The target was mRNA interferase: MNVNKGDVYLADLGKGIESEQGGIRPVVIVSNHINNCYSPTVTIVPVTGQITEAKLPTHVELGFLINQERKSVVLVEQIKTISKKRLLQFITSLDSKLIDEIDDSISIQMQLVDF

The starting minibinder was: GKYAALLAEYADKALAASYETVAEGLANGDSFEDIGKAVRFTVVGEVNKALNYVPLEDQTNDFMEDLYDAMNDVVDEMDAYIETLQ

The two are predicted to dock like this:
């Protein structure tokens, strides 16, 4: 199964505990090309249409694909590794500007940069 | 929402198809883990058919969240059912 960084997939995240994002939901592939080609796993960040917790500096708004009634938000702080077998359906590929924003947020989450 | 009845229709279809997926998996001797995975593919495939009846301009983020909620509701019911078989 070939996936690319910046792809959005519908994935089964399984049961979450507390605020963990769970169930079938969109995720963004954030792992590098070598991982995506050769590993049975990928690194993802979940996407939600509903923010019920305090906003964090690592949240990235995806804006609107068609019409805006509610923002889709990438929860970079919930970055995790999942099996490729959890990927159910390709949805779309993000443009490079959004991928760069997510990469910047990952750097913040990992304290690779001052913020 | 405007499409609530449509999503309910395809959730019902997905539920019916999922019971058949479980029955087929049991008949084939599949593990319960594999049956649960097959159910997830069945649910996604059936509920996504609703998109054929929703104009692209209406496939908003809010509509898509309702679509995913419909998928998860069916999966939750089928997971509970599968648990009764174990």
């Amino acid at each position: 199964m070939n996936v690319n960084k910046g792809d959005v997939y519908l994935a089964d995240l399984g049961k979450g505990i507390e605020s963990e994002q769970g169930g079938i939901r969109p995720v963004v592939i954030v792992s590098n090309h070598i991982n995506n080609c050769y590993s049975p796993t990928v690194t993802i960040v979940p996407v939600t249409g509903q923010i019920t917790e305090a906003k964090l500096p690592t949240h990235v708004e995806l804006g609107f694909l068609i019409n805006q009634e509610r923002k889709s938000v990438v929860l970079v702080e919930q970055i995790k590794t999942i099996s490729k077998k959890r990927l159910l359906q390709f949805i779309t590929s993000l443009d490079s500007k959004l991928i760069d924003e997510i990469d910047d947020s990952i750097s913040i989450q990992m304290q690779l940069v001052d913020f | 929402g405007k499409y609530a009845a449509l999503l309910a229709e395809y959730a019902d279809k997905a539920l019916a198809a999922s019971y058949e997926t479980v029955a087929e998996g049991l008949a084939n001797g599949d593990s319960f883990e594999d049956i649960g995975k097959a159910v997830r593919f069945t649910v996604v495939g059936e509920v996504n058919k609703a998109l054929n009846y929703v104009p692209l301009e209406d496939q908003t983020n809010d509509f898509m969240e309702d679509l995913y909620d419909a998928m998860n509701d069916v999966v939750d019911e089928m997971d509970a059912y599968i648990e009764t078989l174990q």

All structures and effects came from comparing computed models of the interface, and none was measured.

Round 1 combined Arg40Tyr, Glu57Asp and Tyr68Val in the binder. Arg40, on helix 2, had formed a salt bridge with target Asp12 and lain against target Leu88. Tyr68, on helix 3, had covered target Leu10 and Pro26, while loop residue Glu57 had no regular partner. The variant's predicted binding fell far below that of the starting design, which remained the incumbent. No reliable complex emerged, plausibly because a charge pair and an aromatic contact were removed together.

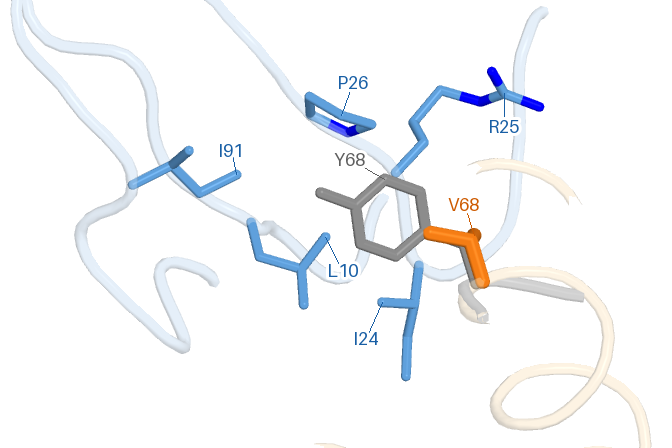
Tyr68Val overlaid on the earlier pose near target Leu10, Ile24 and Pro26, with the old side chain gray, the new one orange and target residues blue. Throughout, dashed lines are the polar contacts of just the one model drawn; the description keeps to bonds found in a majority of the models.

Round 2 introduced Arg40Glu, Asp62Pro and Met71Arg. Binder Arg40 and Asp62 had paired with target Asp12 and Arg70, respectively, and Met71 on helix 3 had rested against target Leu10 and Ile24. Predicted binding was greatly weakened relative to the incumbent, and the binder's placement became uncertain. Each change was a possible cause: an acid facing an acid, a proline in a helix, and a charge on a nonpolar patch.

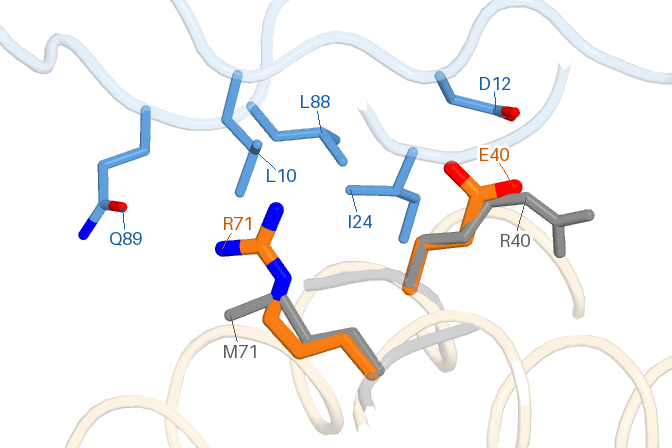
Arg40Glu and Met71Arg overlaid on the earlier pose near target Leu10, Asp12 and Ile24.

Round 3 tested Val44Tyr, Glu57Trp and Met71Trp. Val44 on helix 2 had shared target Leu10 with binder Met71, whereas Glu57 had made no lasting contact. In the model, the set appeared to compromise binding severely. No dependable arrangement was found, perhaps because two large rings could not fit around target Leu10.

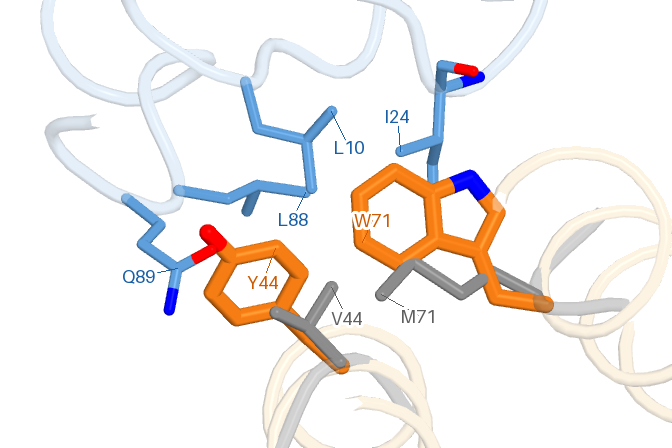
Val44Tyr and Met71Trp overlaid on the earlier pose near target Leu10, Ile24 and Leu88.

Round 4 paired Phe41Gln with Leu56Ala. Phe41 on helix 2 had leaned on target Leu88, and loop residue Leu56 had no consistent partner. Predicted affinity was roughly maintained, and the incumbent stayed. Gln41 only grazed target Leu88 and Ala56 remained unengaged, suggesting that the aromatic ring was not essential.

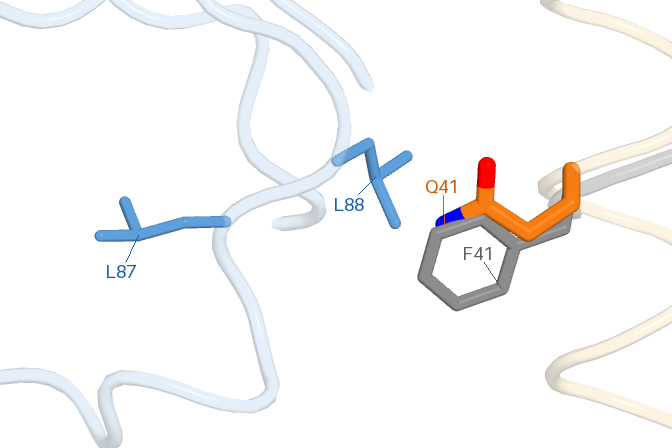
Phe41Gln beside target Leu87 and Leu88.

Round 5 placed Glu65Lys and Asn72Thr on helix 3. Both original residues had hydrogen-bonded to the target's backbone, Glu65 at Gly49 and Asn72 at Ile24. This binder was predicted to hold the target far less well than the incumbent, and its contacts could not be assigned. The shorter, branched threonine may have missed the backbone, although the charge reversal could also have been responsible.

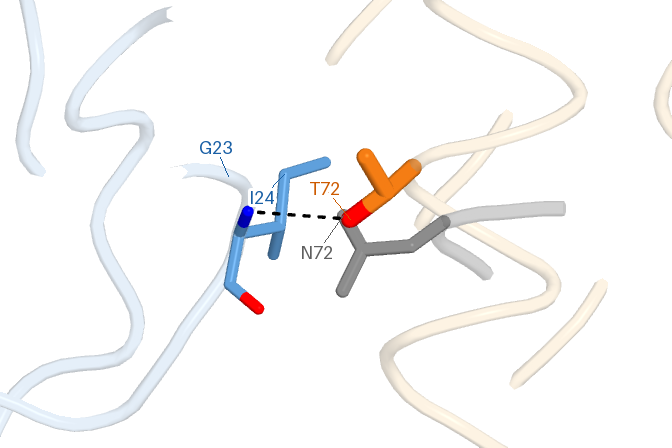
Asn72Thr beside target Gly23 and Ile24.

Round 6 made Glu57Val and Val75Met. Glu57 had lacked a steady contact, and Val75 on helix 3 had only brushed target Ile24. In predicted binding, the variant underperformed the incumbent by a wide margin, with no reliable docking. The sparse original contacts did not explain so large a loss.

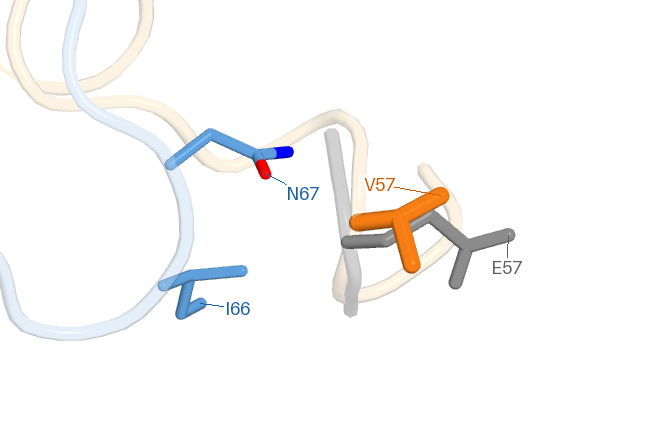
Glu57Val overlaid on the earlier pose near target Ile66 and Asn67.

Round 7 combined Arg40Val and Val75Ile, changing the partner of target Asp12 and Leu88 and a marginal neighbour of target Ile24. Computed binding was much weaker than the incumbent's, and the complex was poorly defined. Valine could not form the salt bridge, a likely cost, although position 75 had also changed in round 6 and might have contributed.

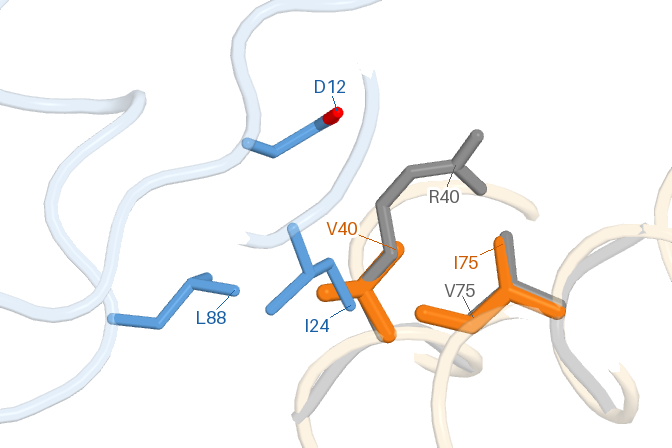
Arg40Val and Val75Ile overlaid on the earlier pose near target Asp12, Ile24 and Leu88.

Round 8 altered helix 3 with Asn61Ile, Asp62Asn and Tyr68Phe. Asn61 had hydrogen-bonded to target Ser72 and the backbone of target Arg70, Asp62 had paired with that arginine, and Tyr68 had covered target Leu10 and Pro26. The substitutions appeared to impair modelled binding sharply, leaving no trustworthy placement. Loss of the polar network around target Arg70 was a plausible cause, though the missing tyrosine hydroxyl could not be excluded.

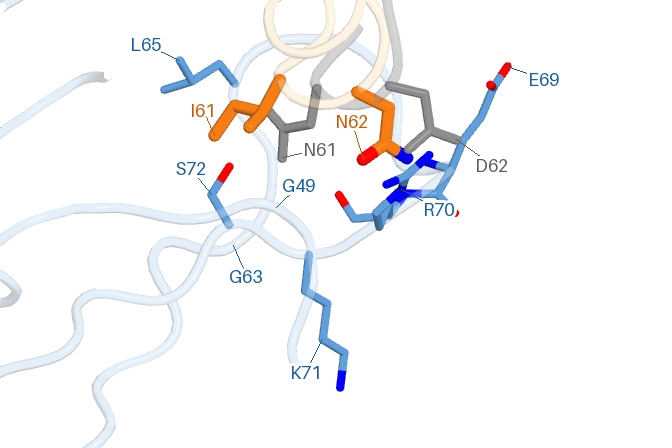
Asn61Ile and Asp62Asn overlaid on the earlier pose near target Glu69, Arg70 and Ser72.

Round 9 tested Asn48Val, Leu56Phe and Asp62Gln. Asn48 on helix 2 had hydrogen-bonded to target Gln89, Leu56 had been unengaged, and Asp62 had bridged to target Arg70. Predicted affinity worsened. Phe56 gained contact with target Ile66, but Val48 scarcely reached target Gln89, Gln62 offered target Arg70 only a hydrogen bond, and binder Val44 left target Leu10. The added packing apparently did not repay these losses.

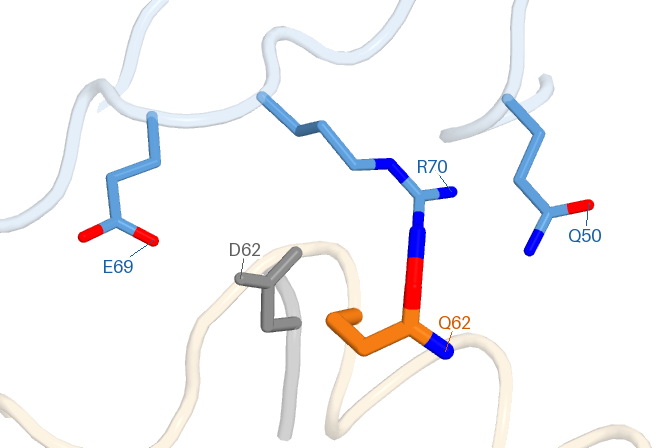
Asp62Gln beside target Gln50, Glu69 and Arg70.

Round 10 introduced Gln59Asn, Met71Leu and Asn72Gly. Loop residue Gln59 had skimmed target Ile66, Met71 had contacted target Leu10 and Ile24, and Asn72 had engaged target Gly23 and Ile24. The resulting binder was expected to attach far more poorly than the incumbent, and no clear binding mode emerged. Glycine, which lacks a hydrogen-bonding side chain and tends to loosen helices, was a reasonable suspect.

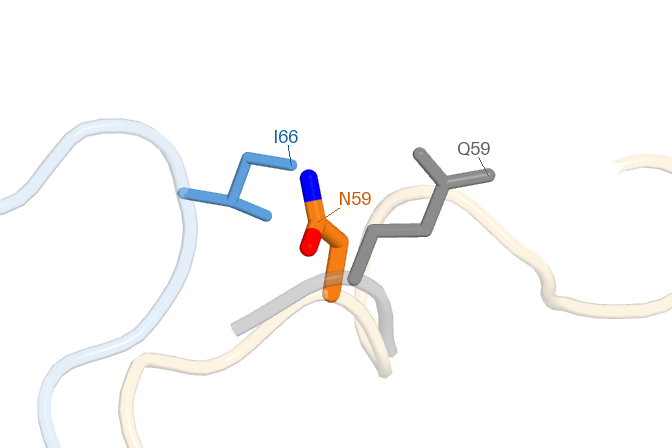
Gln59Asn overlaid on the earlier pose near target Ile66.

Round 11 paired Asn48Lys, at the hydrogen bond to target Gln89, with Leu56Lys, at an unengaged loop position. The variant's predicted binding paralleled that of the incumbent, which was retained. Lys48 lay against target Gln89, and Lys56 found no regular partner. Packing by the long lysine chain may have offset the lost hydrogen bond.

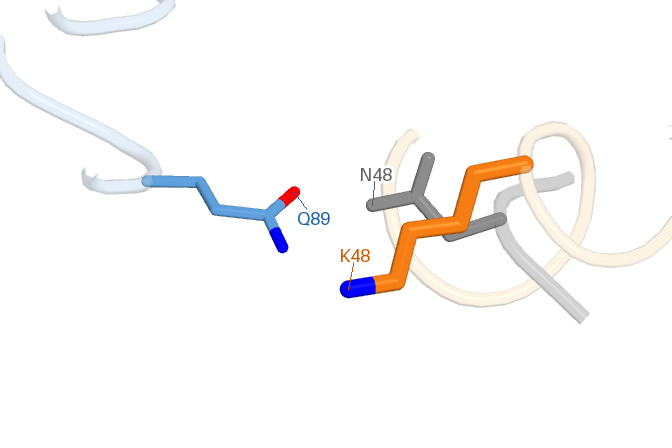
Asn48Lys beside target Gln89.

Round 12 made Glu65Gln and Asn72Arg, replacing the residues bonded to the target backbone at Gly49 and Ile24. Binding was computed to be greatly weakened, and the interface could not be resolved. Threonine, glycine and arginine at binder position 72 had now each accompanied a large loss, suggesting a need for asparagine's size and amide, although none was tested alone.

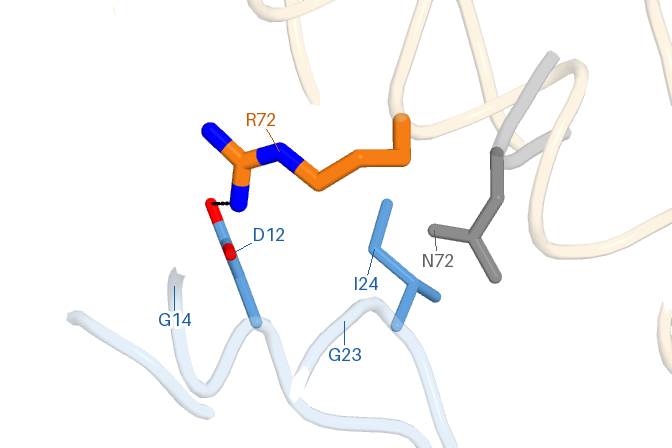
Asn72Arg beside target Asp12, Gly23 and Ile24.

Round 13 combined Val47Phe on helix 2 with Leu56Lys and Thr60Asn in the loop. Val47 and Leu56 had no stable contacts, and Thr60 had lightly touched target Asn67 and Glu69. The set appeared to boost predicted binding, and all three substitutions entered the new incumbent. None of the new residues engaged the target steadily, and binder Met71 lost contact with target Ile24, so the contacts did not explain the gain.

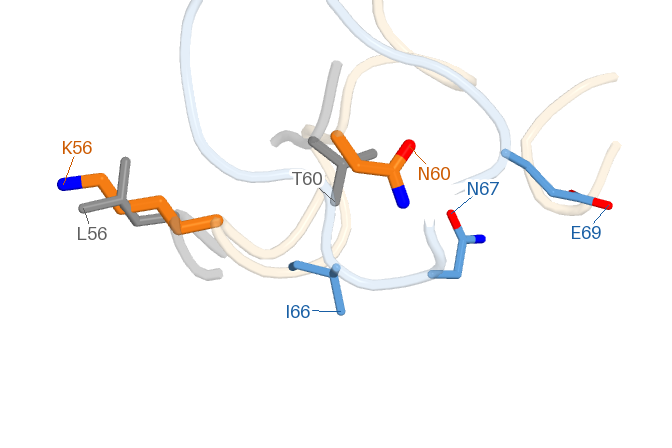
Thr60Asn and Leu56Lys near target Ile66, Asn67 and Glu69.

Round 14 added Lys37Asn and Arg40Lys on helix 2. Lys37 had lain against target Lys85, and Arg40 had engaged target Asp12 and Leu88. Predicted affinity improved, and both substitutions were carried forward. Asn37 hydrogen-bonded to the backbone of target Lys85, Lys40 preserved the salt bridge and packing, and binder Val44 gained contacts with target Leu88 and Gln89. Exchanging a meeting of like charges for a hydrogen bond may have helped, but neither substitution was isolated.

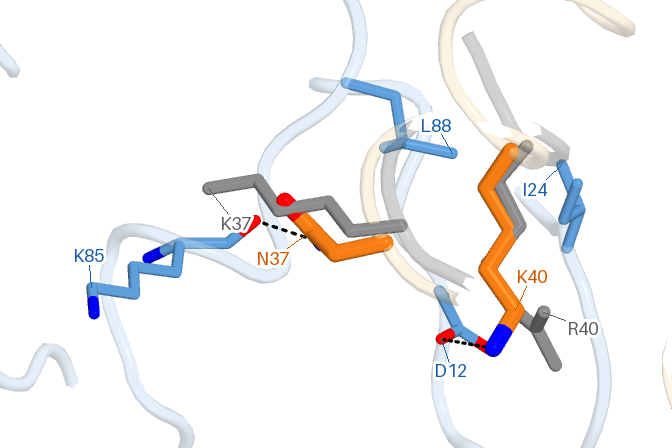
Arg40Lys and Lys37Asn beside target Asp12, Lys85 and Leu88.

Round 15 tested Ala16Glu and Asn48Ser. Ala16 on helix 1 had no regular target contact, while Asn48 had bonded to target Gln89. This binder was predicted to stick less well than the incumbent. Ser48 kept that hydrogen bond and Glu16 found no partner, but binder Asn37 lost its bond to target Lys85, hinting at an indirect shift of helix 2.

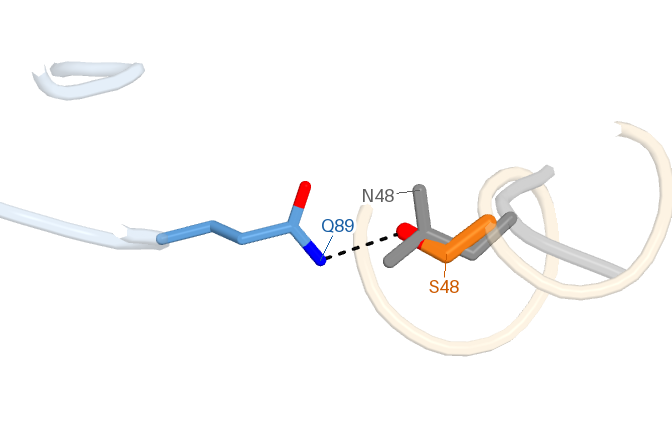
Asn48Ser beside target Gln89.

Round 16 paired Ala16Glu, outside the contact surface, with Met71Ile, where methionine had rested on target Leu10. The variant underperformed the incumbent in modelled binding. Ile71 contacted target Ile24 instead, binder Asn72 lost its packing against target Gly23, and the backbone bond from binder Asn37 disappeared again. The branched isoleucine may have reseated helix 3, though Glu16 could also have contributed.

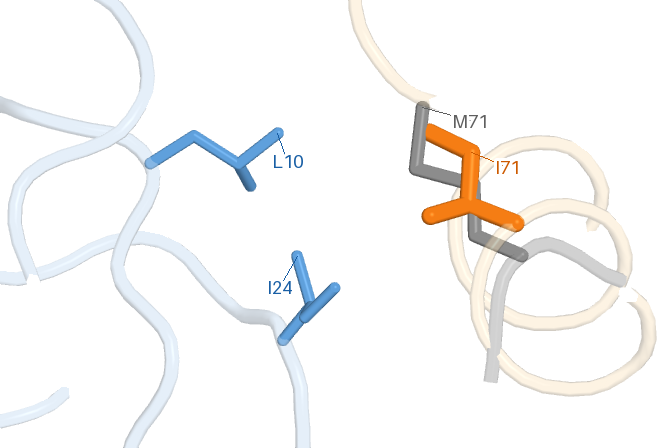
Met71Ile beside target Leu10 and Ile24.

Round 17 combined Tyr19Lys, Asn48Ser and Met71Ile. Tyr19 on helix 1 had no steady partner, while Asn48 and Met71 had met target Gln89 and Leu10, respectively. Predicted binding was weakened relative to the incumbent. Ile71 again switched to target Ile24, Ser48 hardly reached target Gln89, and the same links to target Gly23 and Lys85 were lost. A new salt bridge from binder Glu65 to target Arg25 apparently failed to compensate.

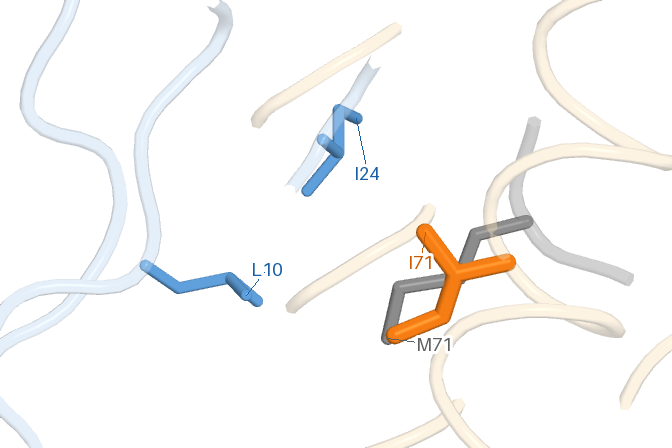
Met71Ile with target Leu10 and Ile24.

Round 18 introduced Lys40Arg, Gln59Met and Glu65Asn. Lys40 had paired with target Asp12, Gln59 had brushed target Leu65, and binder Glu65 had bonded to the backbone of target Gly49. The set appeared neutral for predicted binding, and the incumbent stood. Arg40 kept the salt bridge, Met59 had no lasting contact, and Asn65 only grazed target Gly49. Either basic residue thus seemed adequate at position 40, and the bond from position 65 seemed dispensable, which pointed further toward position 72 in rounds 5 and 12.

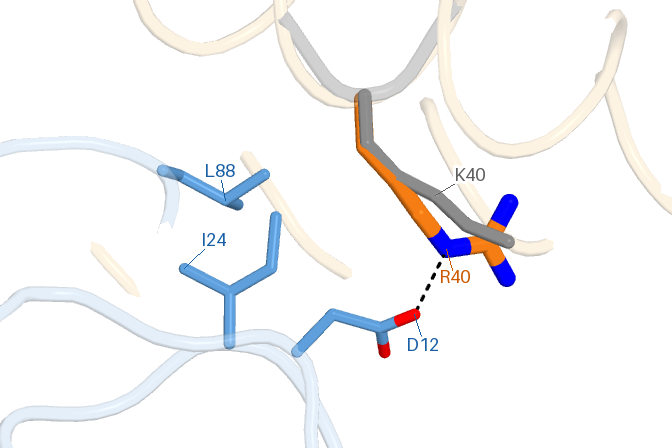
Lys40Arg beside target Asp12, Ile24 and Leu88.

Round 19 made Phe41Ser, Asn60Gln and Asp62Gln. In the incumbent, Phe41 had contacted target Leu88, Asn60 had settled against target Gln68, and Asp62 had formed its salt bridge with target Arg70. Predicted affinity worsened greatly, with no credible complex. Removing that charge pair along with nonpolar packing may have loosened both contacting helices at once.

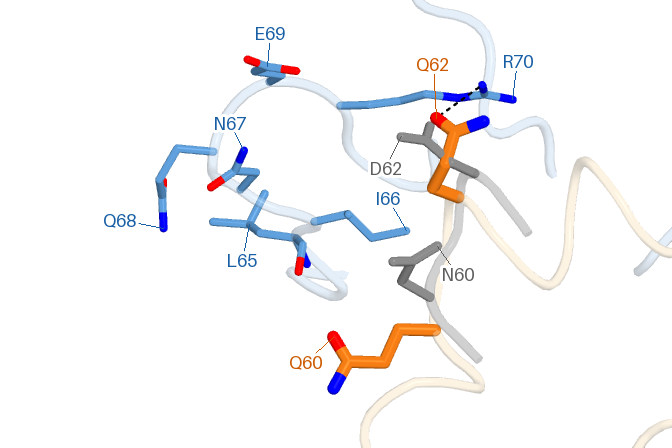
Asp62Gln and Asn60Gln near target Gln68, Glu69 and Arg70.

The best design overall came from round 14. It carried Lys37Asn, Arg40Lys, Val47Phe, Leu56Lys and Thr60Asn, had a confidently modelled interface, and was predicted to bind far better than the starting design.

Its sequence was: GKYAALLAEYADKALAASYETVAEGLANGDSFEDIGNAVKFTVVGEFNKALNYVPKEDQNNDFMEDLYDAMNDVVDEMDAYIETLQ

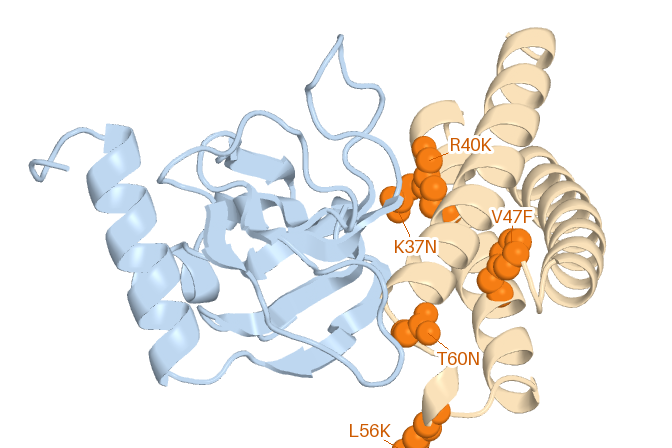
The whole final complex, with the target pale blue, the binder pale orange and side chains that differ from the start as orange spheres.

The predictions favored a binder whose helices 2 and 3 covered the target's nonpolar strand residues and flanked them with polar contacts. Binder Val44, Tyr68 and Met71 supplied compact, aromatic and flexible side chains around target Leu10. Lysine or arginine at position 40 suited target Asp12, and aspartate at 62 suited target Arg70. Asparagines at 37, 61 and 72 reached the target backbone at Lys85, Arg70 and Ile24. Binder Phe47, Lys56 and Asn60 were favored as a group, for unclear reasons, while glutamine at 41, lysine at 48 and asparagine at 65 appeared tolerable.

The predictions disfavored designs that lost either salt bridge, replaced Asn61, Tyr68, Met71 or Asn72, or enlarged Val44 or Val75. Changes at binder Glu57 also accompanied large losses, despite its lack of steady contacts. Because every round combined substitutions, these preferences for individual positions remained inferences.